Substitutions in a minibinder against a DUF3168 protein

The target was a DUF3168 domain-containing protein from Alphaproteobacteria, possibly a single domain of the full protein.

Target sequence: MTDTAFPLQEAAFAAIASDPTVQSLLGNPVRFYDVAPESPTFPFAVFGDWKTSAYAGLPGAFEHDIRIRIFSRYGGRKETRQIMSALHDVLHDAPLSAPGHRLVSMRFVFSDVFLRADRGSWDGIMRFRAVDEVLAE

Starting binder, 92 residues: GRSYDDAIPDFSASDKELEDLGMTQEEYDEIIELAEKNGLAAREIVQEIIAAYDFEGVSDYDEENDYDYISITNPKNPKAKPLLIKLYYKDN

The target's site centered on a strand running through Phe108, Val109, Phe110, Ser111 and Asp112 to Phe114. Beside it lay the strand residues Ile125, Arg127 and Arg129 and the helical residues Arg77 and Arg81. Nothing was measured: all structures and effects on binding were computed. Each trial altered the best binder so far, called the parent, which was retained unless a variant improved on it.

Trial 1. The binder received tyrosine in place of Ile50 and serine in place of Val58, residues that had packed against the target's Phe110 and Phe108, respectively. All told, the variant was predicted to bind much more weakly. No reliable complex emerged. Crowding by tyrosine or the loss of valine's nonpolar surface could have been responsible.

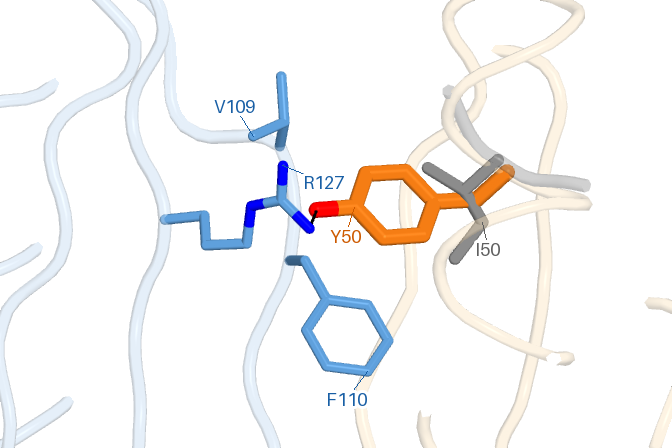
Tyrosine in place of Ile50 near Val109, Phe110 and Arg127, with the old side chain gray, the new one orange and target residues blue. Only one of the repeated predictions is pictured each time, with dashes for its possible hydrogen bonds; the text follows the consensus of the predictions, so the two can differ.

Trial 2. Aspartate was put in place of Arg43, which had rested on the target's Asp112 from the binder's third helix and formed a salt bridge with it. With this substitution, predicted affinity fell. The binder's placement became uncertain, possibly because the new carboxylate repelled Asp112.

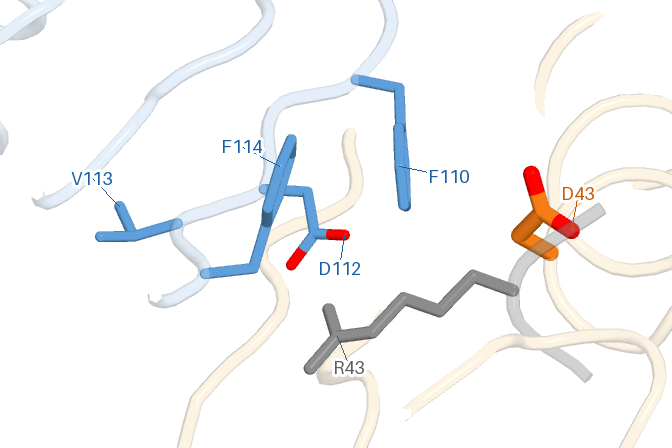
Aspartate in place of Arg43, with the target's Phe110, Asp112, Val113 and Phe114.

Trial 3. Serine went in place of Ile70, a residue of the binder's second strand that had touched the target's Phe110. Binding was expected to be weaker than the parent's. No dependable arrangement was found; a small polar side chain probably covered the aromatic ring poorly.

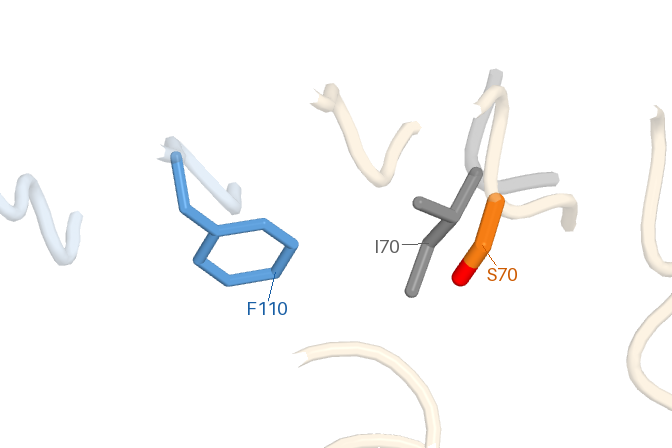
Serine in place of Ile70, beside the target's Phe110.

Trial 4. Arginine was introduced in place of Tyr61, which had lain against the target's Arg77 from the binder's first strand. The substitution seemed unfavorable to predicted binding, and the contacts could not be resolved. An aromatic ring can stack against arginine, whereas a second positive charge may have repelled it.

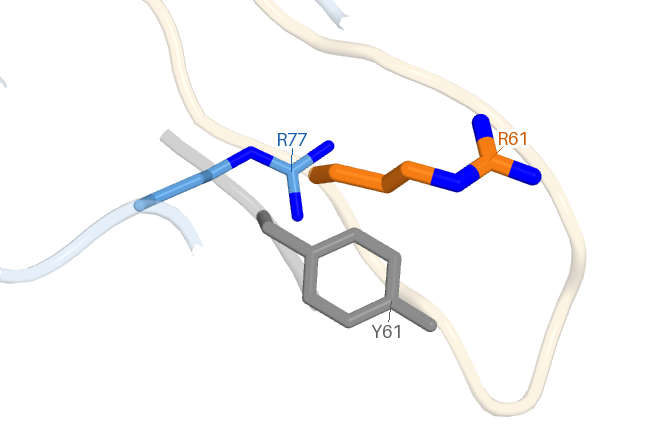
Arginine in place of Tyr61, beside the target's Arg77.

Trial 5. Valine in place of Ile50 was combined with methionine in place of Gly57. The isoleucine had touched the target's Phe110, and the glycine had paired with Val109 and Ser111 through backbone hydrogen bonds. Carrying both, the binder was predicted to bind far worse than the parent, with no clear docking position. Methionine may have obstructed the strand pairing, or valine loosened the packing.

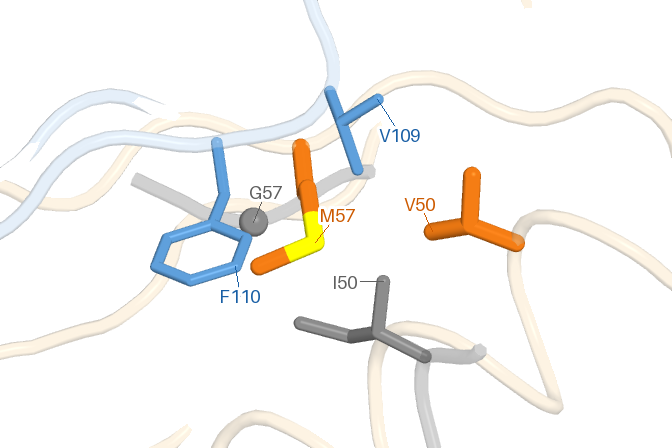
Methionine in place of Gly57 and valine in place of Ile50, near the target's Val109 and Phe110.

Trial 6. Threonine in place of Arg43 accompanied arginine in place of Tyr61, positions that had contacted the target's Asp112 and Arg77, respectively. Overall, computed binding was much weaker, and the complex was poorly defined. The decline exceeded that with Arg61 alone, suggesting an added cost from the short, uncharged threonine.

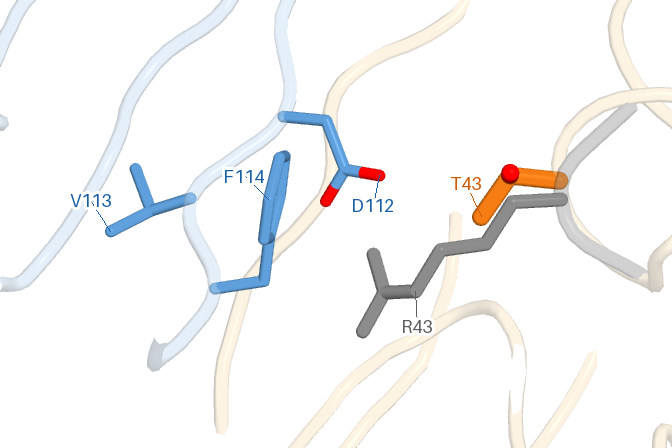
Threonine in place of Arg43 near the target's Asp112, Val113 and Phe114, with the variant laid onto the parent's pose.

Trial 7. The binder received asparagine in place of Tyr4, a loop residue touching the target's Phe114, and glutamate in place of Tyr61, which had touched Arg77. Predicted affinity fell sharply, and no trustworthy interface remained. Losing either aromatic ring might have accounted for this.

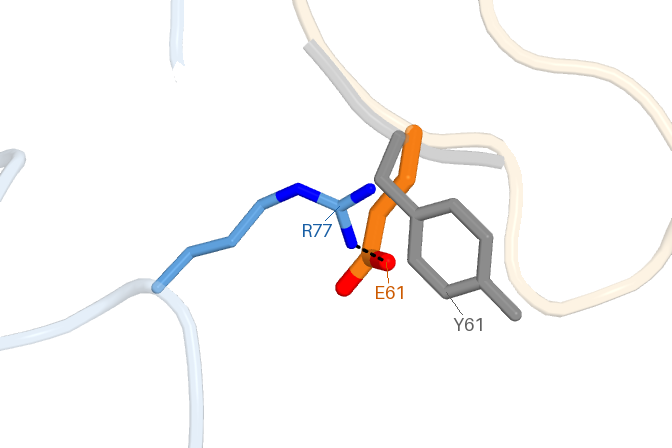
Glutamate in place of Tyr61, beside the target's Arg77.

Trial 8. Serine was put in place of Gly57, whose backbone had bonded to the target's Val109 and Ser111. Binding was expected to be far weaker than the parent's. The binder could not be placed reliably, which suggested that the paired strands left little room for even a small side chain.

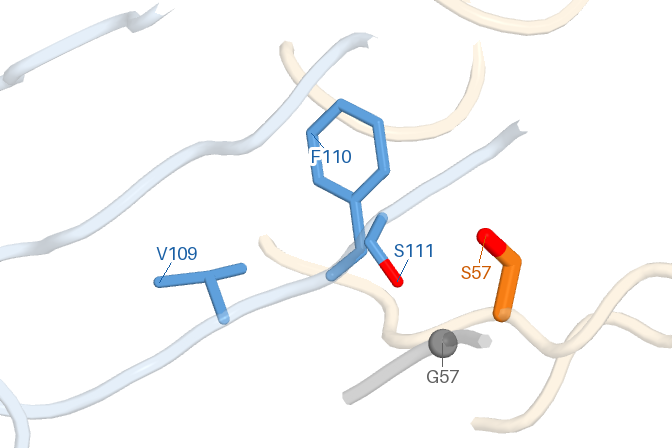
Serine in place of Gly57, with the target's Val109, Phe110 and Ser111.

Trial 9. Phenylalanine went in place of Arg43, the salt-bridge partner of the target's Asp112. The substitution appeared strongly unfavorable to modelled binding. No settled complex was obtained; the ring presumably found no packing in this parent that offset the lost charge pair.

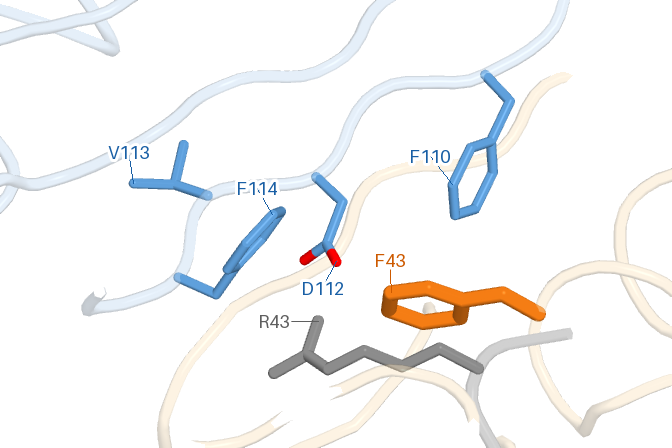
Phenylalanine in place of Arg43, with the target's Phe110, Asp112, Val113 and Phe114.

Trial 10. Glycine was introduced in place of Ser59. The serine had paired with the backbone of the target's Ser111, packed against Asp112, and hydrogen-bonded to Asp112 and the Val113 backbone. Carrying glycine, the binder was predicted to bind far better, and it became the parent. Gly59 kept the Ser111 pairing and added a backbone hydrogen bond to the target's Arg81, against which the binder's Asp60 now packed. The binder's Arg2 no longer lay near the like-charged Arg77, and its Arg43 kept the salt bridge to Asp112 without the packing. Removing the side chain may have let the strands settle together more comfortably.

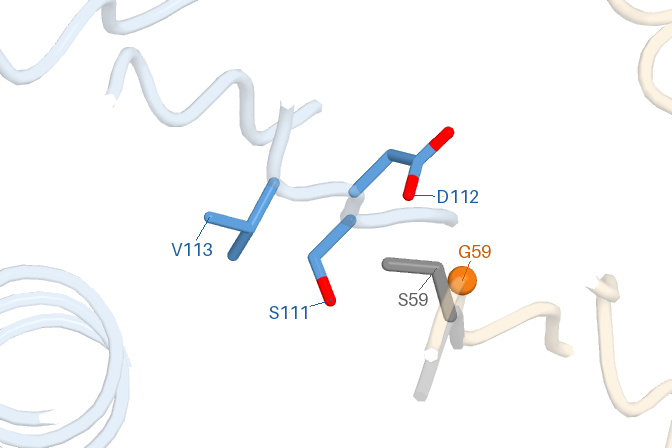
Glycine in place of Ser59, with the target's Ser111, Asp112 and Val113.

Trial 11. Glutamate was put in place of Tyr61, which had rested on the target's Arg77. On balance, the variant was predicted to bind much more weakly. Glu61 still touched Arg77 and formed a salt bridge with it, but the target's Arg81 lost the hydrogen bond from Gly59 and the packing from Asp60. Complementary charge apparently did not replace the ring's broad contact.

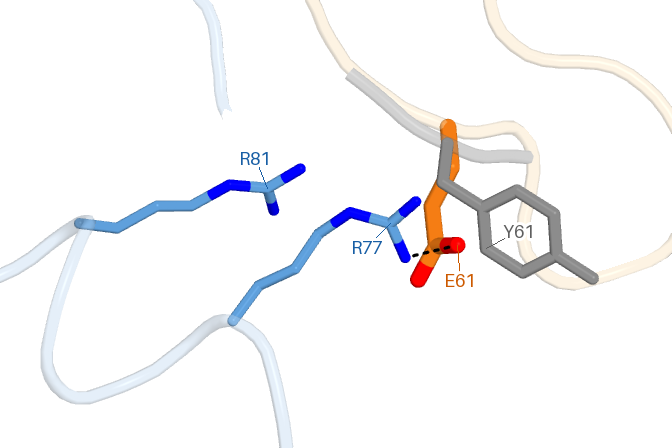
Glutamate in place of Tyr61, with the target's Arg77 and Arg81.

Trial 12. Methionine in place of Gln47 was paired with serine in place of Gly59. The glutamine had packed on the target's Phe110 and hydrogen-bonded to Arg127; the glycine backbone had bonded to Ser111 and Arg81. Computed affinity dropped steeply, leaving the interface undefined. Restoring serine probably undid the previous gain, so methionine's share was unknown.

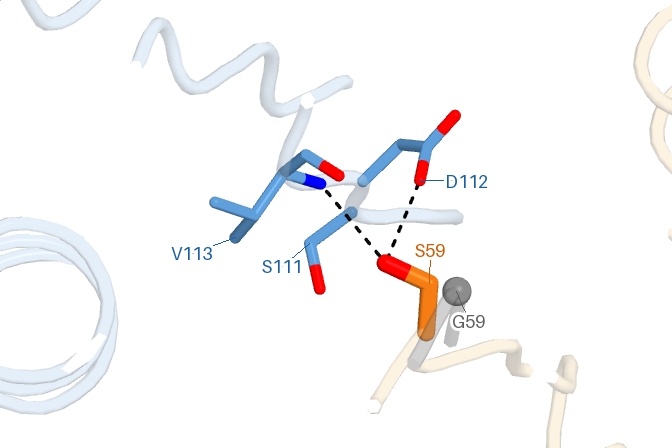
Serine in place of Gly59, with the target's Ser111, Asp112 and Val113.

Trial 13. Glutamate went in place of Asp60, which had both packed and formed a salt bridge with the target's Arg81. Binding was expected to be on par with the parent's, so Asp60 stayed. Glu60 kept the salt bridge without the packing, suggesting that charge mattered more here than length.

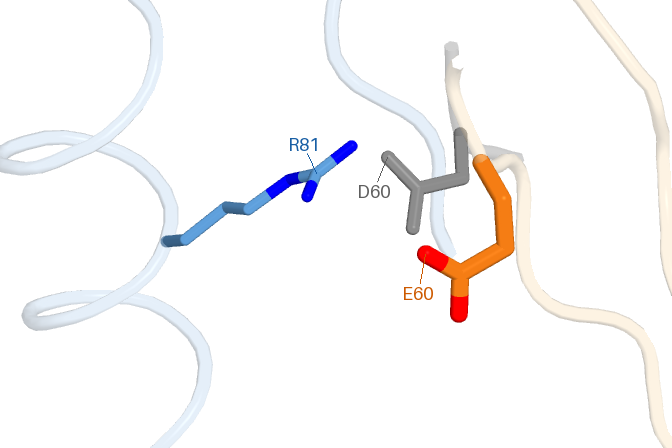
Glutamate in place of Asp60, beside the target's Arg81.

Trial 14. The binder received tryptophan in place of Arg43, the partner of the target's Asp112, and glutamine in place of Glu56, which in this parent touched Phe108. The pair seemed favorable to predicted binding, and both were carried forward. Trp43 gave up the salt bridge and packed on the target's Ile125, while Gln56 stayed against Phe108 and hydrogen-bonded to its backbone. Elsewhere in the binder, Gln47 gained packing on Arg127, Ile50 left Phe110, Asp60 lost its packing on Arg81, and Arg2 again approached Arg77. The indole may have reached nonpolar surface that phenylalanine could not, but the parents differed, and neither substitution was tested alone.

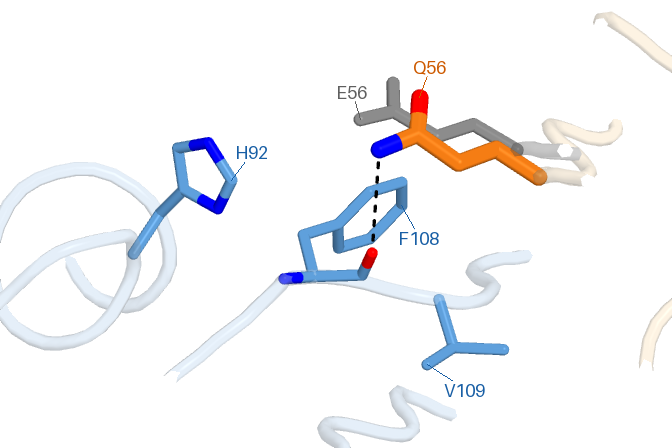
Glutamine in place of Glu56, with the target's His92, Phe108 and Val109.

Trial 15. Methionine in place of Gln47 was combined with alanine in place of Gly57. The glutamine had touched the target's Phe110 and Arg127, hydrogen-bonding to the latter, and the glycine had paired with Val109 and Ser111. With both, the binder was predicted to bind far worse than the parent, and its position was unresolved. Crowding at position 57 would fit the serine result, although methionine also lacked glutamine's hydrogen-bonding amide.

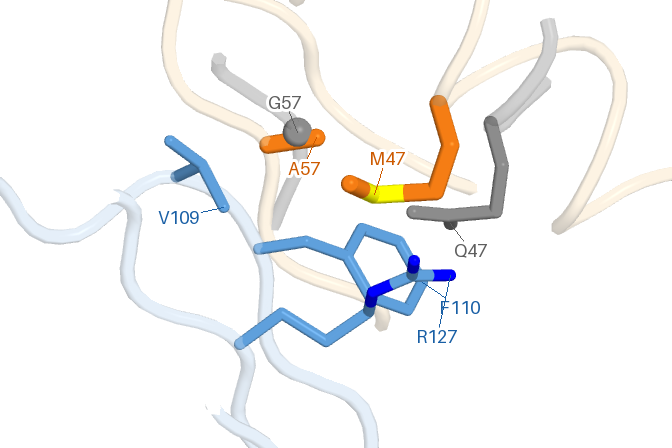
Alanine in place of Gly57 and methionine in place of Gln47, with the target's Val109, Phe110 and Arg127.

Trial 16. Tyrosine went in place of Gln47 and methionine in place of Gln56. These glutamines had packed at the interface and hydrogen-bonded to the target's Arg127 and Phe108 backbone, respectively. Altogether, modelled binding was much weaker. Tyr47 still packed on Phe110 and Arg127, Met56 touched Phe108 and Val109, and the binder's Arg2 moved away from Arg77. Neither hydrogen bond survived, however, and packing alone apparently did not compensate.

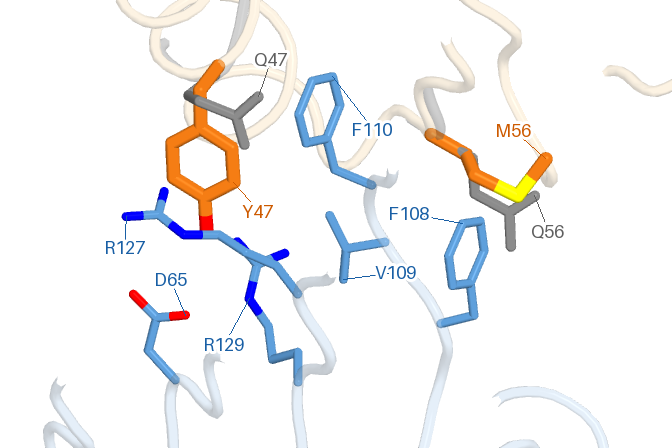
Tyrosine in place of Gln47 and methionine in place of Gln56, near the target's Phe108, Val109, Phe110 and Arg127.

Trial 17. Lysine was put in place of Gly59, whose backbone had paired with the target's Ser111. Predicted affinity fell markedly, and no credible complex was found. The long, positive side chain probably crowded the strands and may have been repelled by the target's Arg81.

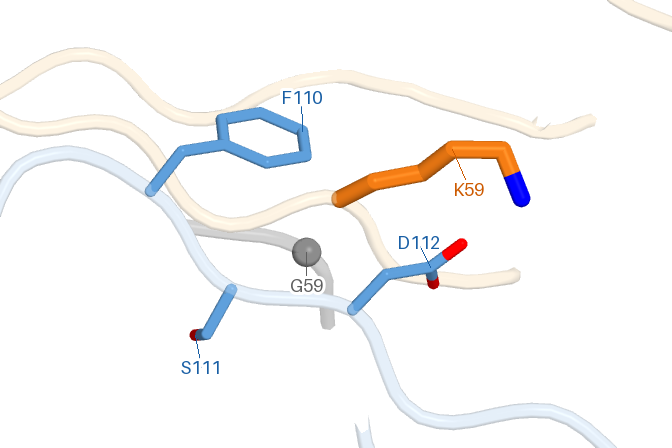
Lysine in place of Gly59, with the target's Phe110, Ser111 and Asp112.

The best design came from trial 14 and differed from the start by Trp43, Gln56 and Gly59. Its interface was modelled with confidence, and its predicted binding was far stronger than the starting binder's.

Final sequence: GRSYDDAIPDFSASDKELEDLGMTQEEYDEIIELAEKNGLAAWEIVQEIIAAYDFQGVGDYDEENDYDYISITNPKNPKAKPLLIKLYYKDN

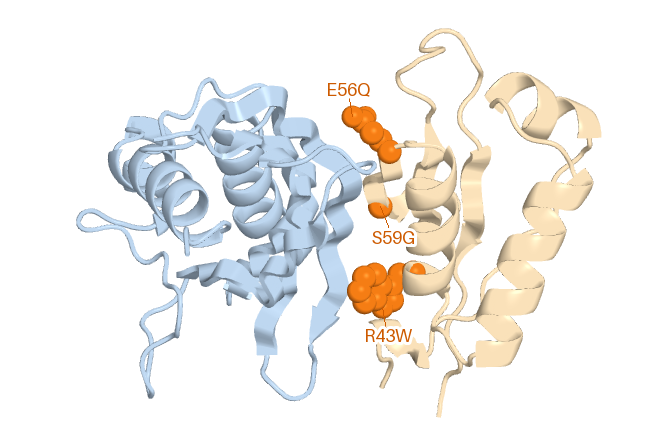
The final complex, with the target pale blue, the binder pale orange and side chains that differ from the start as orange spheres.

The predictions favored a binder strand paired with the target's Val109 and Ser111, with glycine at binder positions 57 and 59. Around it, they favored nonpolar cover from Ile70 on the target's Phe110 and Tyr61 on Arg77. The binder's Val58 on Phe108, Tyr4 near Phe114 and Trp43 on Ile125 extended that cover, and Gln47 and Gln56 combined packing with hydrogen bonds, although these residues were only assessed in paired substitutions. Acidic binder residues met the target's arginines: aspartate or glutamate at 60 for Arg81, and the unvaried Asp54 and Asp68 for Arg129 and Arg77. The predictions argued against side chains at 57 or 59, either charge at 61, serine at 70, aspartate or phenylalanine at 43, and giving up the hydrogen bonds of both glutamines.